# Substitutions in a nanobody against a CRM domain-containing protein

The target is a CRM domain-containing protein from Nitrosomonadales.

Target sequence: MNSKAIAYLRSLAHTLNPVVRIGNKGLSASVITEIDLNLNAHELIKIKIQNNDRSVRESMLIEICGALQATAVHHIGLQIIVYRQASEPKIVIPK

Starting nanobody, numbered sequentially along the chain: QVQLQESGGGLVQPGGSLRLSCAASGTTLRNNVLGWYRQAPGKERELVASILRGGRPLYAESVEGRFTISRDNVKNTLYLQMNSLKPEDTAMYYCRDFEGDSWGQGTQVTVSS

The two are predicted to dock like this:
Amino acid sequence: MNSKAIAYLRSLAHTLNPVVRIGNKGLSASVITEIDLNLNAHELIKIKIQNNDRSVRESMLIEICGALQATAVHHIGLQIIVYRQASEPKIVIPK
Amino acid sequence: QVQLQESGGGLVQPGGSLRLSCAASGTTLRNNVLGWYRQAPGKERELVASILRGGRPLYAESVEGRFTISRDNVKNTLYLQMNSLKPEDTAMYYCRDFEGDSWGQGTQVTVSS
């Protein structure tokens, strides 16, 4: 995905509220299943990671994207933004 | 009307195996996010295994390597193969269709010497 598409997705994500929160237990099967459900429903989602270590949050972002075949869009503060096109696409990314 | 019906539970010795089935009607399980939960007496219901929309299985740490979740789209049935069973696996097991937000009635698994 090119940088223009990422910038567009970041602009759309600005107003989103987190749909998943990841706490002390980290990435469990239950959490990953919940993220998959939200990607299916919304394609572009915001996740709040309640861990103050940026390197831990970045590792979680990489793991989520690898496990779910999703694209990392942004990592800002305690939030990460991920995108995955649904089988019936809802978001149209400009050329 | 969506109905999920579990079967295949029973009494088994430690180290034994069981295969649970969850037959669906009124919906198709194809491409749905699906799961097996269990609940032991006095404990909260917990996710044991799930199949993600793309077909990828996930497992709770306590069952990884011992349990296998699968789906037969022709029979519209979700399975849980349970090997190397331990007394700690004793619980009522429920299947769930996350897409339809539906639960089965449960099937009892008892692992006892």

All structures and binding outcomes here come from computation rather than measurement.

## L52F and R56H

Both substitutions fall in CDR2 of the starting nanobody, which is our template, the best design so far. Binder L52 rests against target T33 and D36, while binder R56 contacts target A67 and hydrogen bonds to its backbone. Introduce L52F with R56H and what you get is a steep decline in predicted binding. The variant has no reliable placement on the target, and this pair alone cannot tell us which substitution is responsible.

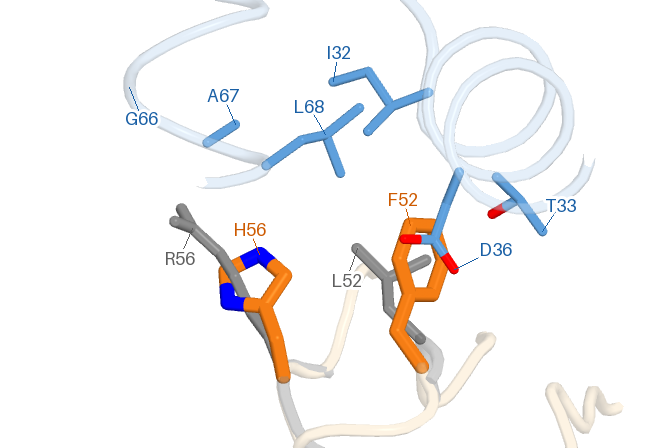
L52F and R56H overlaid on the template's pose near target T33, D36 and A67, with old side chains gray, new ones orange and target residues blue. Here and below, any dashes link polar atoms that lie close in one sampled model; the text follows the consensus of the predictions, so the two can differ.

## L52S

Here only binder L52, the leucine against target T33 and D36, changes. The L52S variant is predicted to engage the target far less strongly than the template does. No dependable pose emerges. Serine is small and polar, so it probably leaves bare the helix surface that leucine covers.

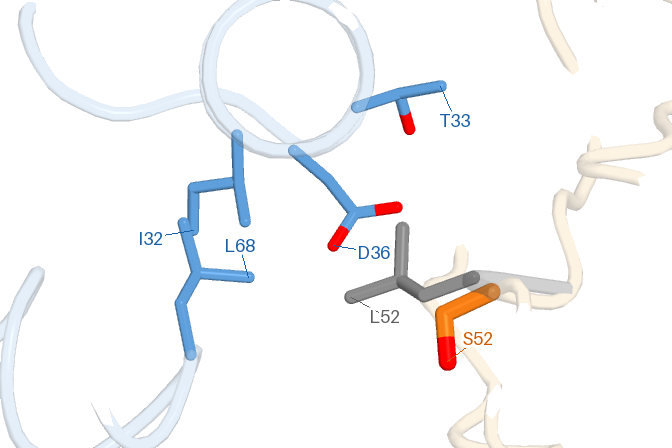
L52S overlaid on the template's pose beside target I32, T33, D36 and L68.

## L58M

Binder L58, also in CDR2, lies against A29 and I32 on a target helix. Scored against the target, L58M shows essentially no change in predicted affinity, so the template stays. Methionine touches the same residues, and a flexible hydrophobic chain seems an even trade for leucine.

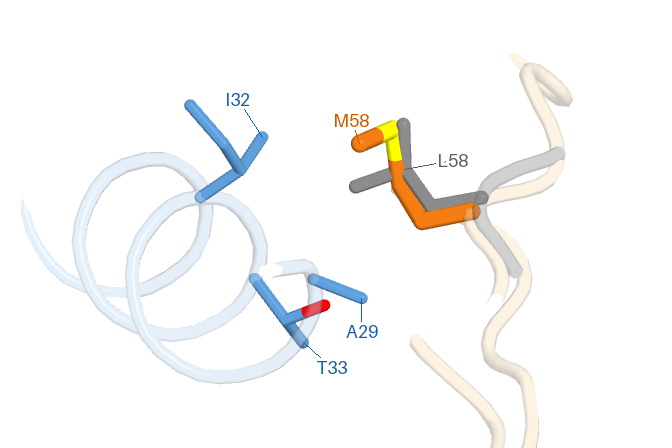
L58M with target A29, I32 and T33.

## L52F

This variant puts phenylalanine in place of binder L52, against target T33 and D36, while keeping R56. The predicted outcome is a large loss of affinity. The binding mode becomes uncertain, so L52F is enough to account for the first variant's result. Being hydrophobic is evidently insufficient here, and the rigid ring may not fit where leucine does.

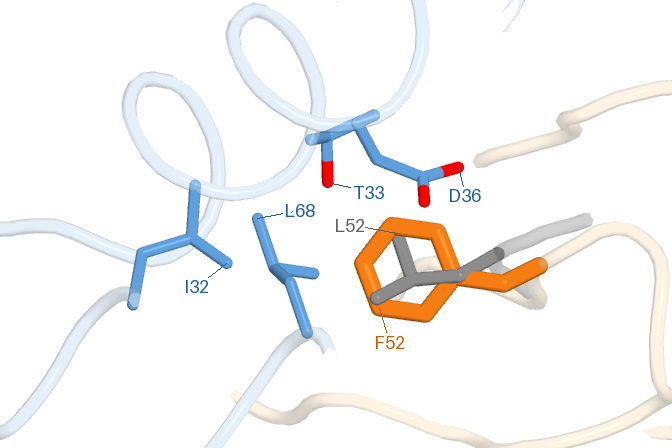
L52F with target I32, T33, D36 and L68.

## L58D and E99M

Binder L58 contacts target A29 and I32, while E99 in CDR3 only grazes target L37 and N40. Together, L58D and E99M yield a binder predicted to grip much less firmly than the template. There is no trustworthy pose to inspect. A carboxylate against a nonpolar patch is a plausible cause, since it must shed water without gaining a partner, but E99M may contribute too.

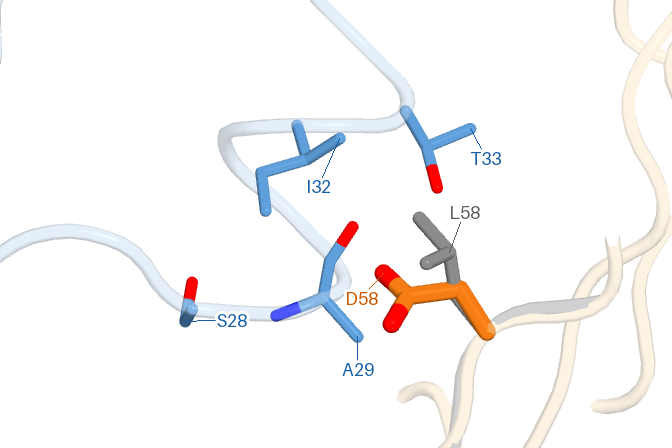
L58D overlaid on the template's pose near target A29, I32 and T33.

## S50D

Binder S50 in CDR2 sits against target T33 and hydrogen bonds to it. Put aspartate there and predicted binding drops sharply. The model cannot settle on a docking arrangement. Aspartate can accept hydrogen bonds, but it is larger than serine and charged, and either property could be costly in a close fit.

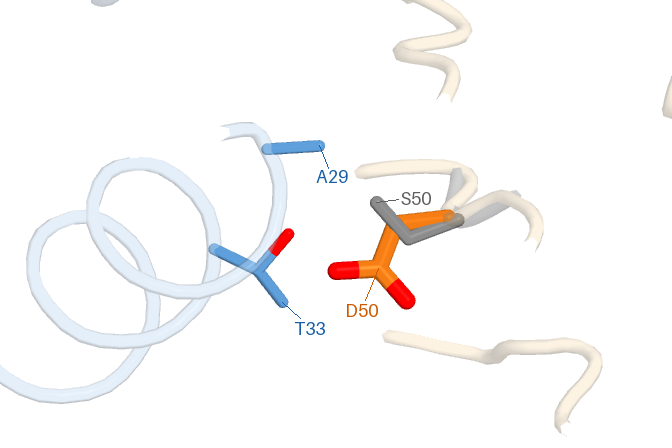
S50D overlaid on the template's pose beside target A29 and T33.

## L58F

Phenylalanine now replaces binder L58 over target A29 and I32. In the prediction, this variant engages the target about as strongly as the template, which keeps its leucine. The ring retains those contacts and reaches target A67, but binder R53 loses its backbone hydrogen bond to target D36. The gain and loss may cancel.

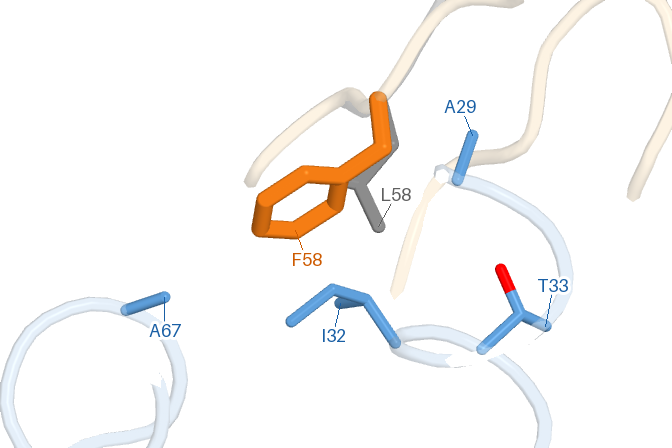
L58F with target A29, I32, T33 and A67.

## R53Y

Binder R53 in CDR2 leans on target N40 and hydrogen bonds to target D36 through the backbone. R53Y comes out with no real change in computed affinity and is not carried forward. Tyrosine preserves both interactions and adds a hydrogen bond to target S87, to no apparent benefit. A backbone bond needs no particular side chain, which may explain the tolerance.

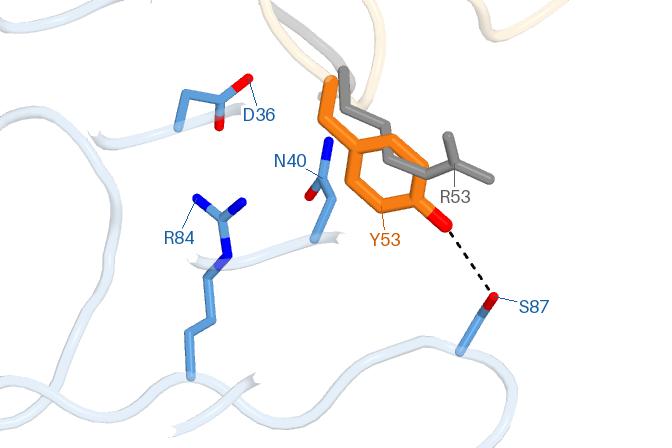
R53Y with target D36, N40, R84 and S87.

## L52F and R53H

This variant changes neighbors: binder L52, against target T33 and D36, and binder R53, against target D36 and N40. The prediction is a large loss of affinity. The complex has no convincing pose. Since L52F does that by itself, we learn little about histidine at 53.

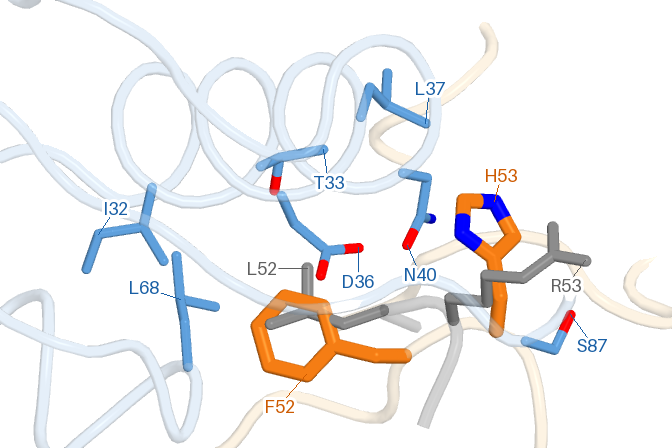
L52F and R53H with target residues including T33, D36 and N40.

## L58Y

Tyrosine takes over from binder L58 beside target A29 and I32. L58Y yields a binder expected to grip less firmly than the template. It still touches both residues, so the contacts do not explain the decline. Since phenylalanine is tolerated, the added hydroxyl may be poorly accommodated on this nonpolar patch.

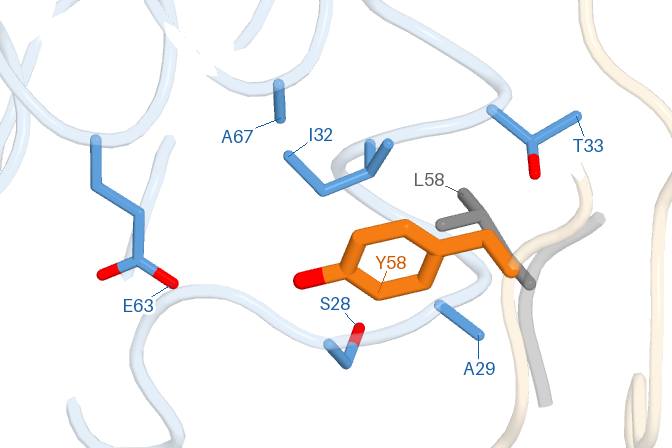
L58Y with target residues including A29, I32, E63 and A67.

## S50Y

Binder S50, the hydrogen bond partner of target T33, becomes tyrosine. Make this substitution and you get a major decline in predicted binding. The nanobody no longer has a well-defined position. Tyrosine keeps a hydroxyl but carries it at the far end of a ring, probably needing much more room than is available.

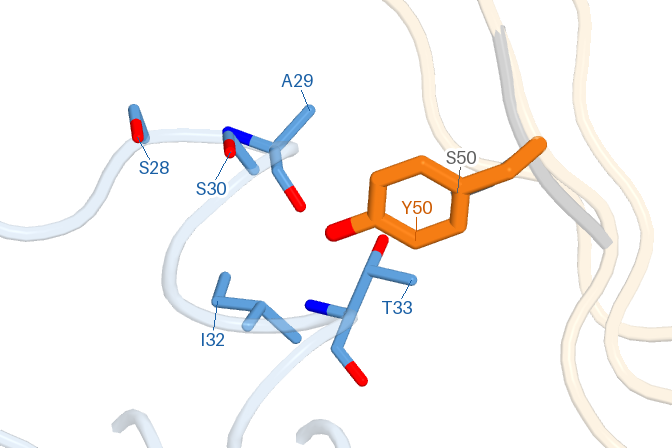
S50Y overlaid on the template's pose near target A29, S30 and T33.

## L58V

Valine shortens the side chain of binder L58, which meets target A29 and I32. The L58V variant is predicted to engage the target more strongly than the template, and becomes the new template. Its contact partners are unchanged, so they offer no explanation. One possibility is that a compact, beta-branched residue covers the patch while letting the rest of CDR2 seat better.

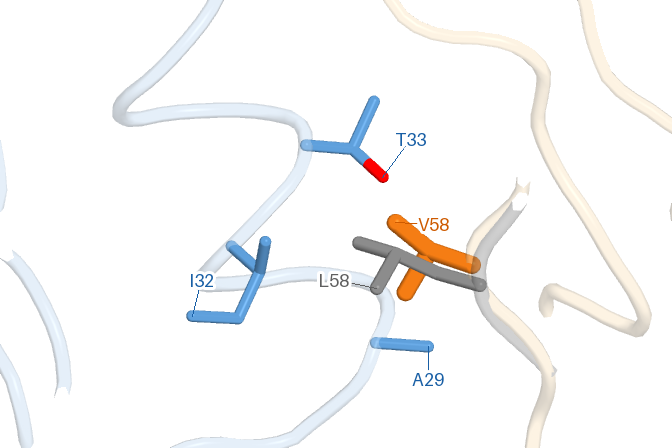
L58V with target A29, I32 and T33.

## R53S and V58R

Binder R53 contacts target D36 and N40, and the new V58 contacts target A29 and I32. Evaluated against the target, R53S with V58R shows a large loss in predicted affinity. No credible pose is found. A long, charged arginine looks ill suited to the nonpolar patch, though this variant cannot separate the two substitutions.

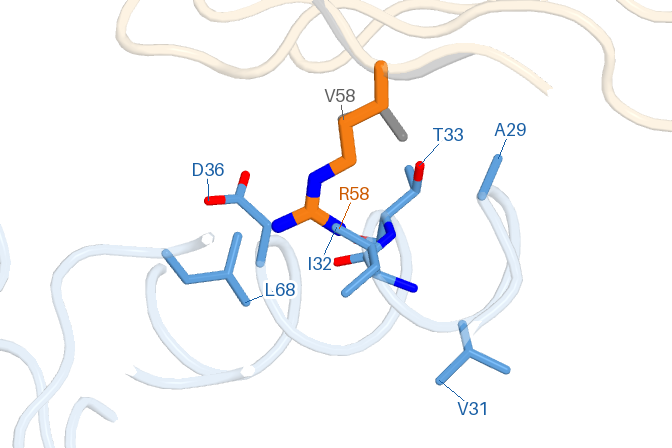
V58R overlaid on the template's pose near target A29, I32 and T33.

## S50R and R56Y

In the template, binder S50 hydrogen bonds to target T33, and binder R56 touches target A67 and bonds to its backbone. For S50R with R56Y, the computed outcome is a severe loss of affinity. The placement is again unreliable. Arginine at 50 fits the pattern of larger residues faring badly there, but the effect of R56Y remains unknown.

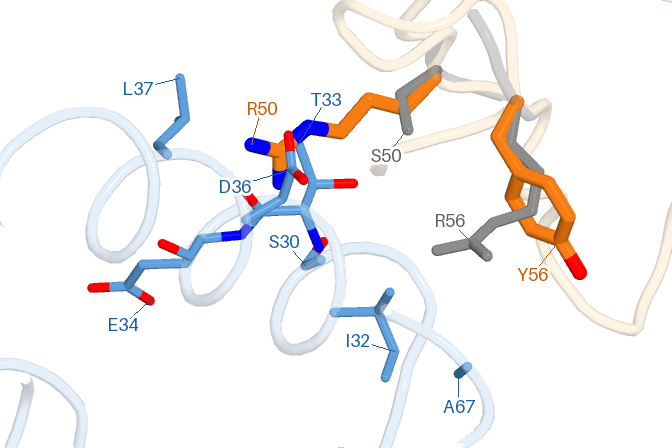
S50R and R56Y overlaid on the template's pose near target T33, D36 and A67.

## S50L

Leucine replaces binder S50, removing the hydroxyl that bonds to target T33. S50L yields a binder modelled to grip far less firmly than the template. It cannot be placed with any certainty. Acidic, aromatic and aliphatic replacements have now each fared badly alone, suggesting that serine's small size, its hydrogen bond or both are needed.

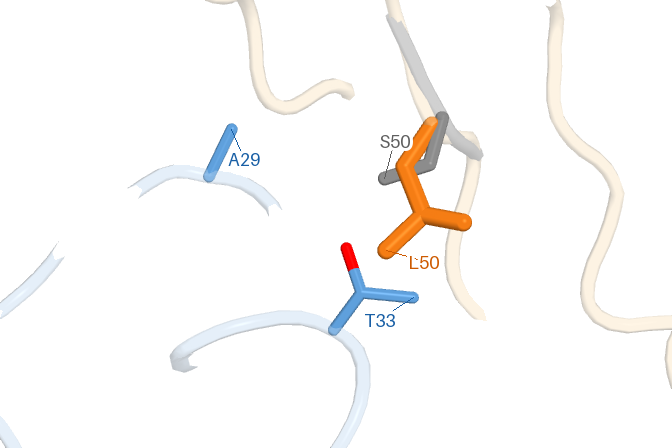
S50L overlaid on the template's pose beside target A29 and T33.

## L52F with V58 in place

Binder L52 still lies against target T33 and D36, but the template now carries valine at 58. Introduce L52F in this background and predicted binding falls steeply. The pose is unresolved once more, so shrinking residue 58 apparently makes no room for the ring.

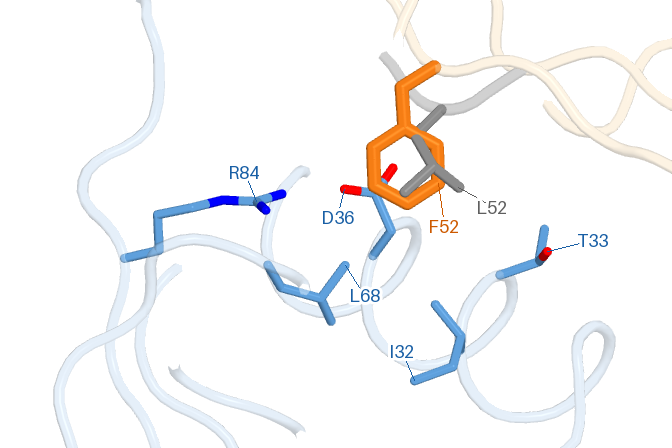
L52F overlaid on the template's pose near target I32, T33, D36 and L68.

## R53S

This time serine alone replaces binder R53, which touches target N40 and makes a backbone hydrogen bond to target D36. The variant is predicted to engage the target more strongly than the template, and takes its place.

Serine keeps the backbone bond and adds side-chain hydrogen bonds to target D36 and N40. Its short reach probably suits polar partners so close to the loop. Contact with target I32 also passes from binder V58 to L52. In hindsight, this result points to V58R as the damaging half of the earlier pair.

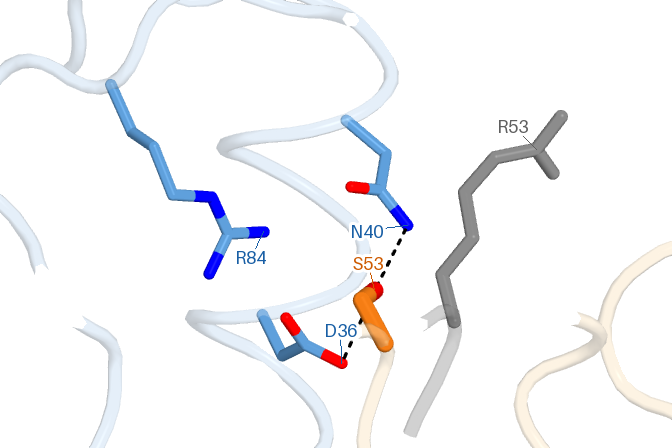
R53S with target D36, N40 and R84.

## V33I and G54N

Binder V33 in CDR1 touches target L37, while G54 in CDR2 has no lasting contact with the target. The V33I and G54N variant scores a gain in predicted affinity, and both substitutions enter the template.

The longer isoleucine reaches target D36 as well as L37, and the asparagine hydrogen bonds to the backbone of target A67. Binder S53 trades its bond to target N40 for one to target R84, and binder S50 nestles against target T33 again. Either fuller packing or the added polar anchor could be responsible, as neither substitution is tested alone.

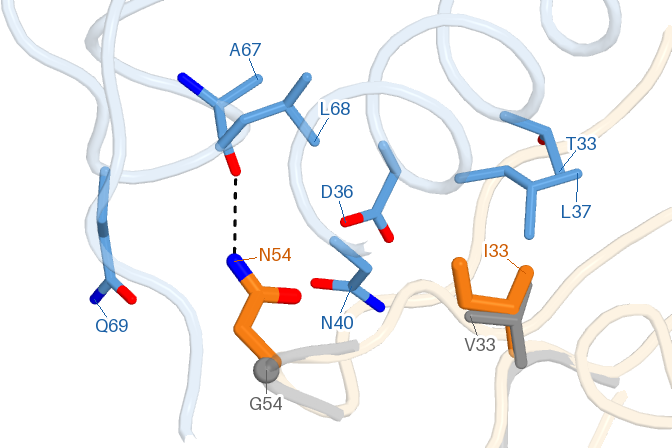
V33I and G54N with target residues including D36, L37 and A67.

## N54W

Tryptophan replaces binder N54, the partner of the target's A67 backbone. The predicted outcome is a large loss of affinity, so asparagine stays. Tryptophan bonds to the backbone of target L68 instead and lies against the target's loop residues Q69 and R84, while binder S53 loses its bond to R84. The bulky ring probably disturbs the polar network by more than its extra packing repays.

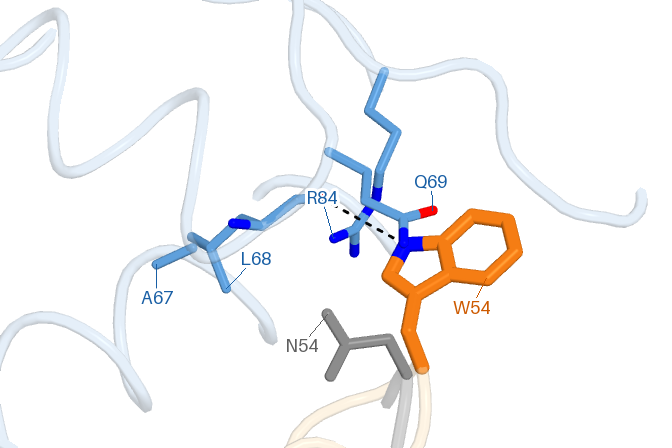
N54W with target A67, L68, Q69 and R84.

## The resulting design

The best design overall carries V33I, R53S, G54N and L58V. It is predicted to bind far better than the starting nanobody, with a confidently modelled interface.

Final sequence: QVQLQESGGGLVQPGGSLRLSCAASGTTLRNNILGWYRQAPGKERELVASILSNGRPVYAESVEGRFTISRDNVKNTLYLQMNSLKPEDTAMYYCRDFEGDSWGQGTQVTVSS

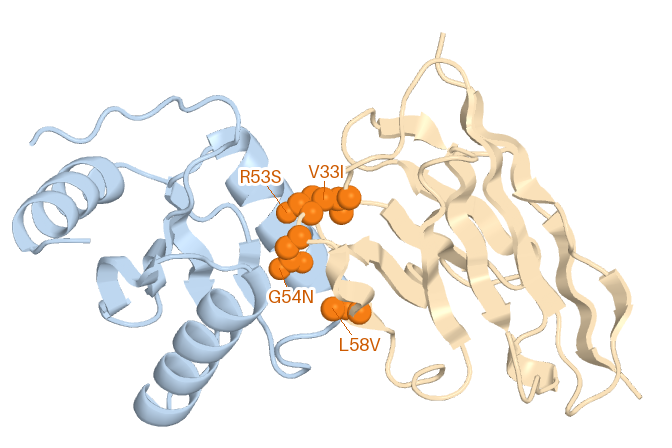
The whole final complex, with the target pale blue, the binder pale orange and side chains that differ from the start shown as orange spheres.

## What this target wants from a binder

The predictions favor a close fit of CDR2 against the target helix running through A29 to N40. Binder positions 50 and 52 look the least forgiving. Keep serine at 50 to bond with target T33, and leucine at 52 to cover target I32, T33, D36 and L68.

Next to these, the predictions favor small polar residues: serine at binder 53 for target D36 and R84, and asparagine at 54 for the target's A67 backbone. Compact hydrophobic residues suit the flanks, with valine at binder 58 on target A29 and isoleucine at 33 on target D36 and L37. The support for I33 and N54 comes from their joint introduction.

Binder L47 on target A29 and S30, F98 on target T33 and L37, R56 on target A67, and E99 bonded to target N40 complete the modelled interface. None is varied alone, so their preferences remain open.

The predictions argue against larger residues at binder 50, serine or phenylalanine at 52, tryptophan at 54, and tyrosine or, probably, a charge at 58. Extra contacts from aromatic rings bring no predicted gain at 53, 54 or 58, so favor side chains that fit the space and preserve the nearby hydrogen bonds.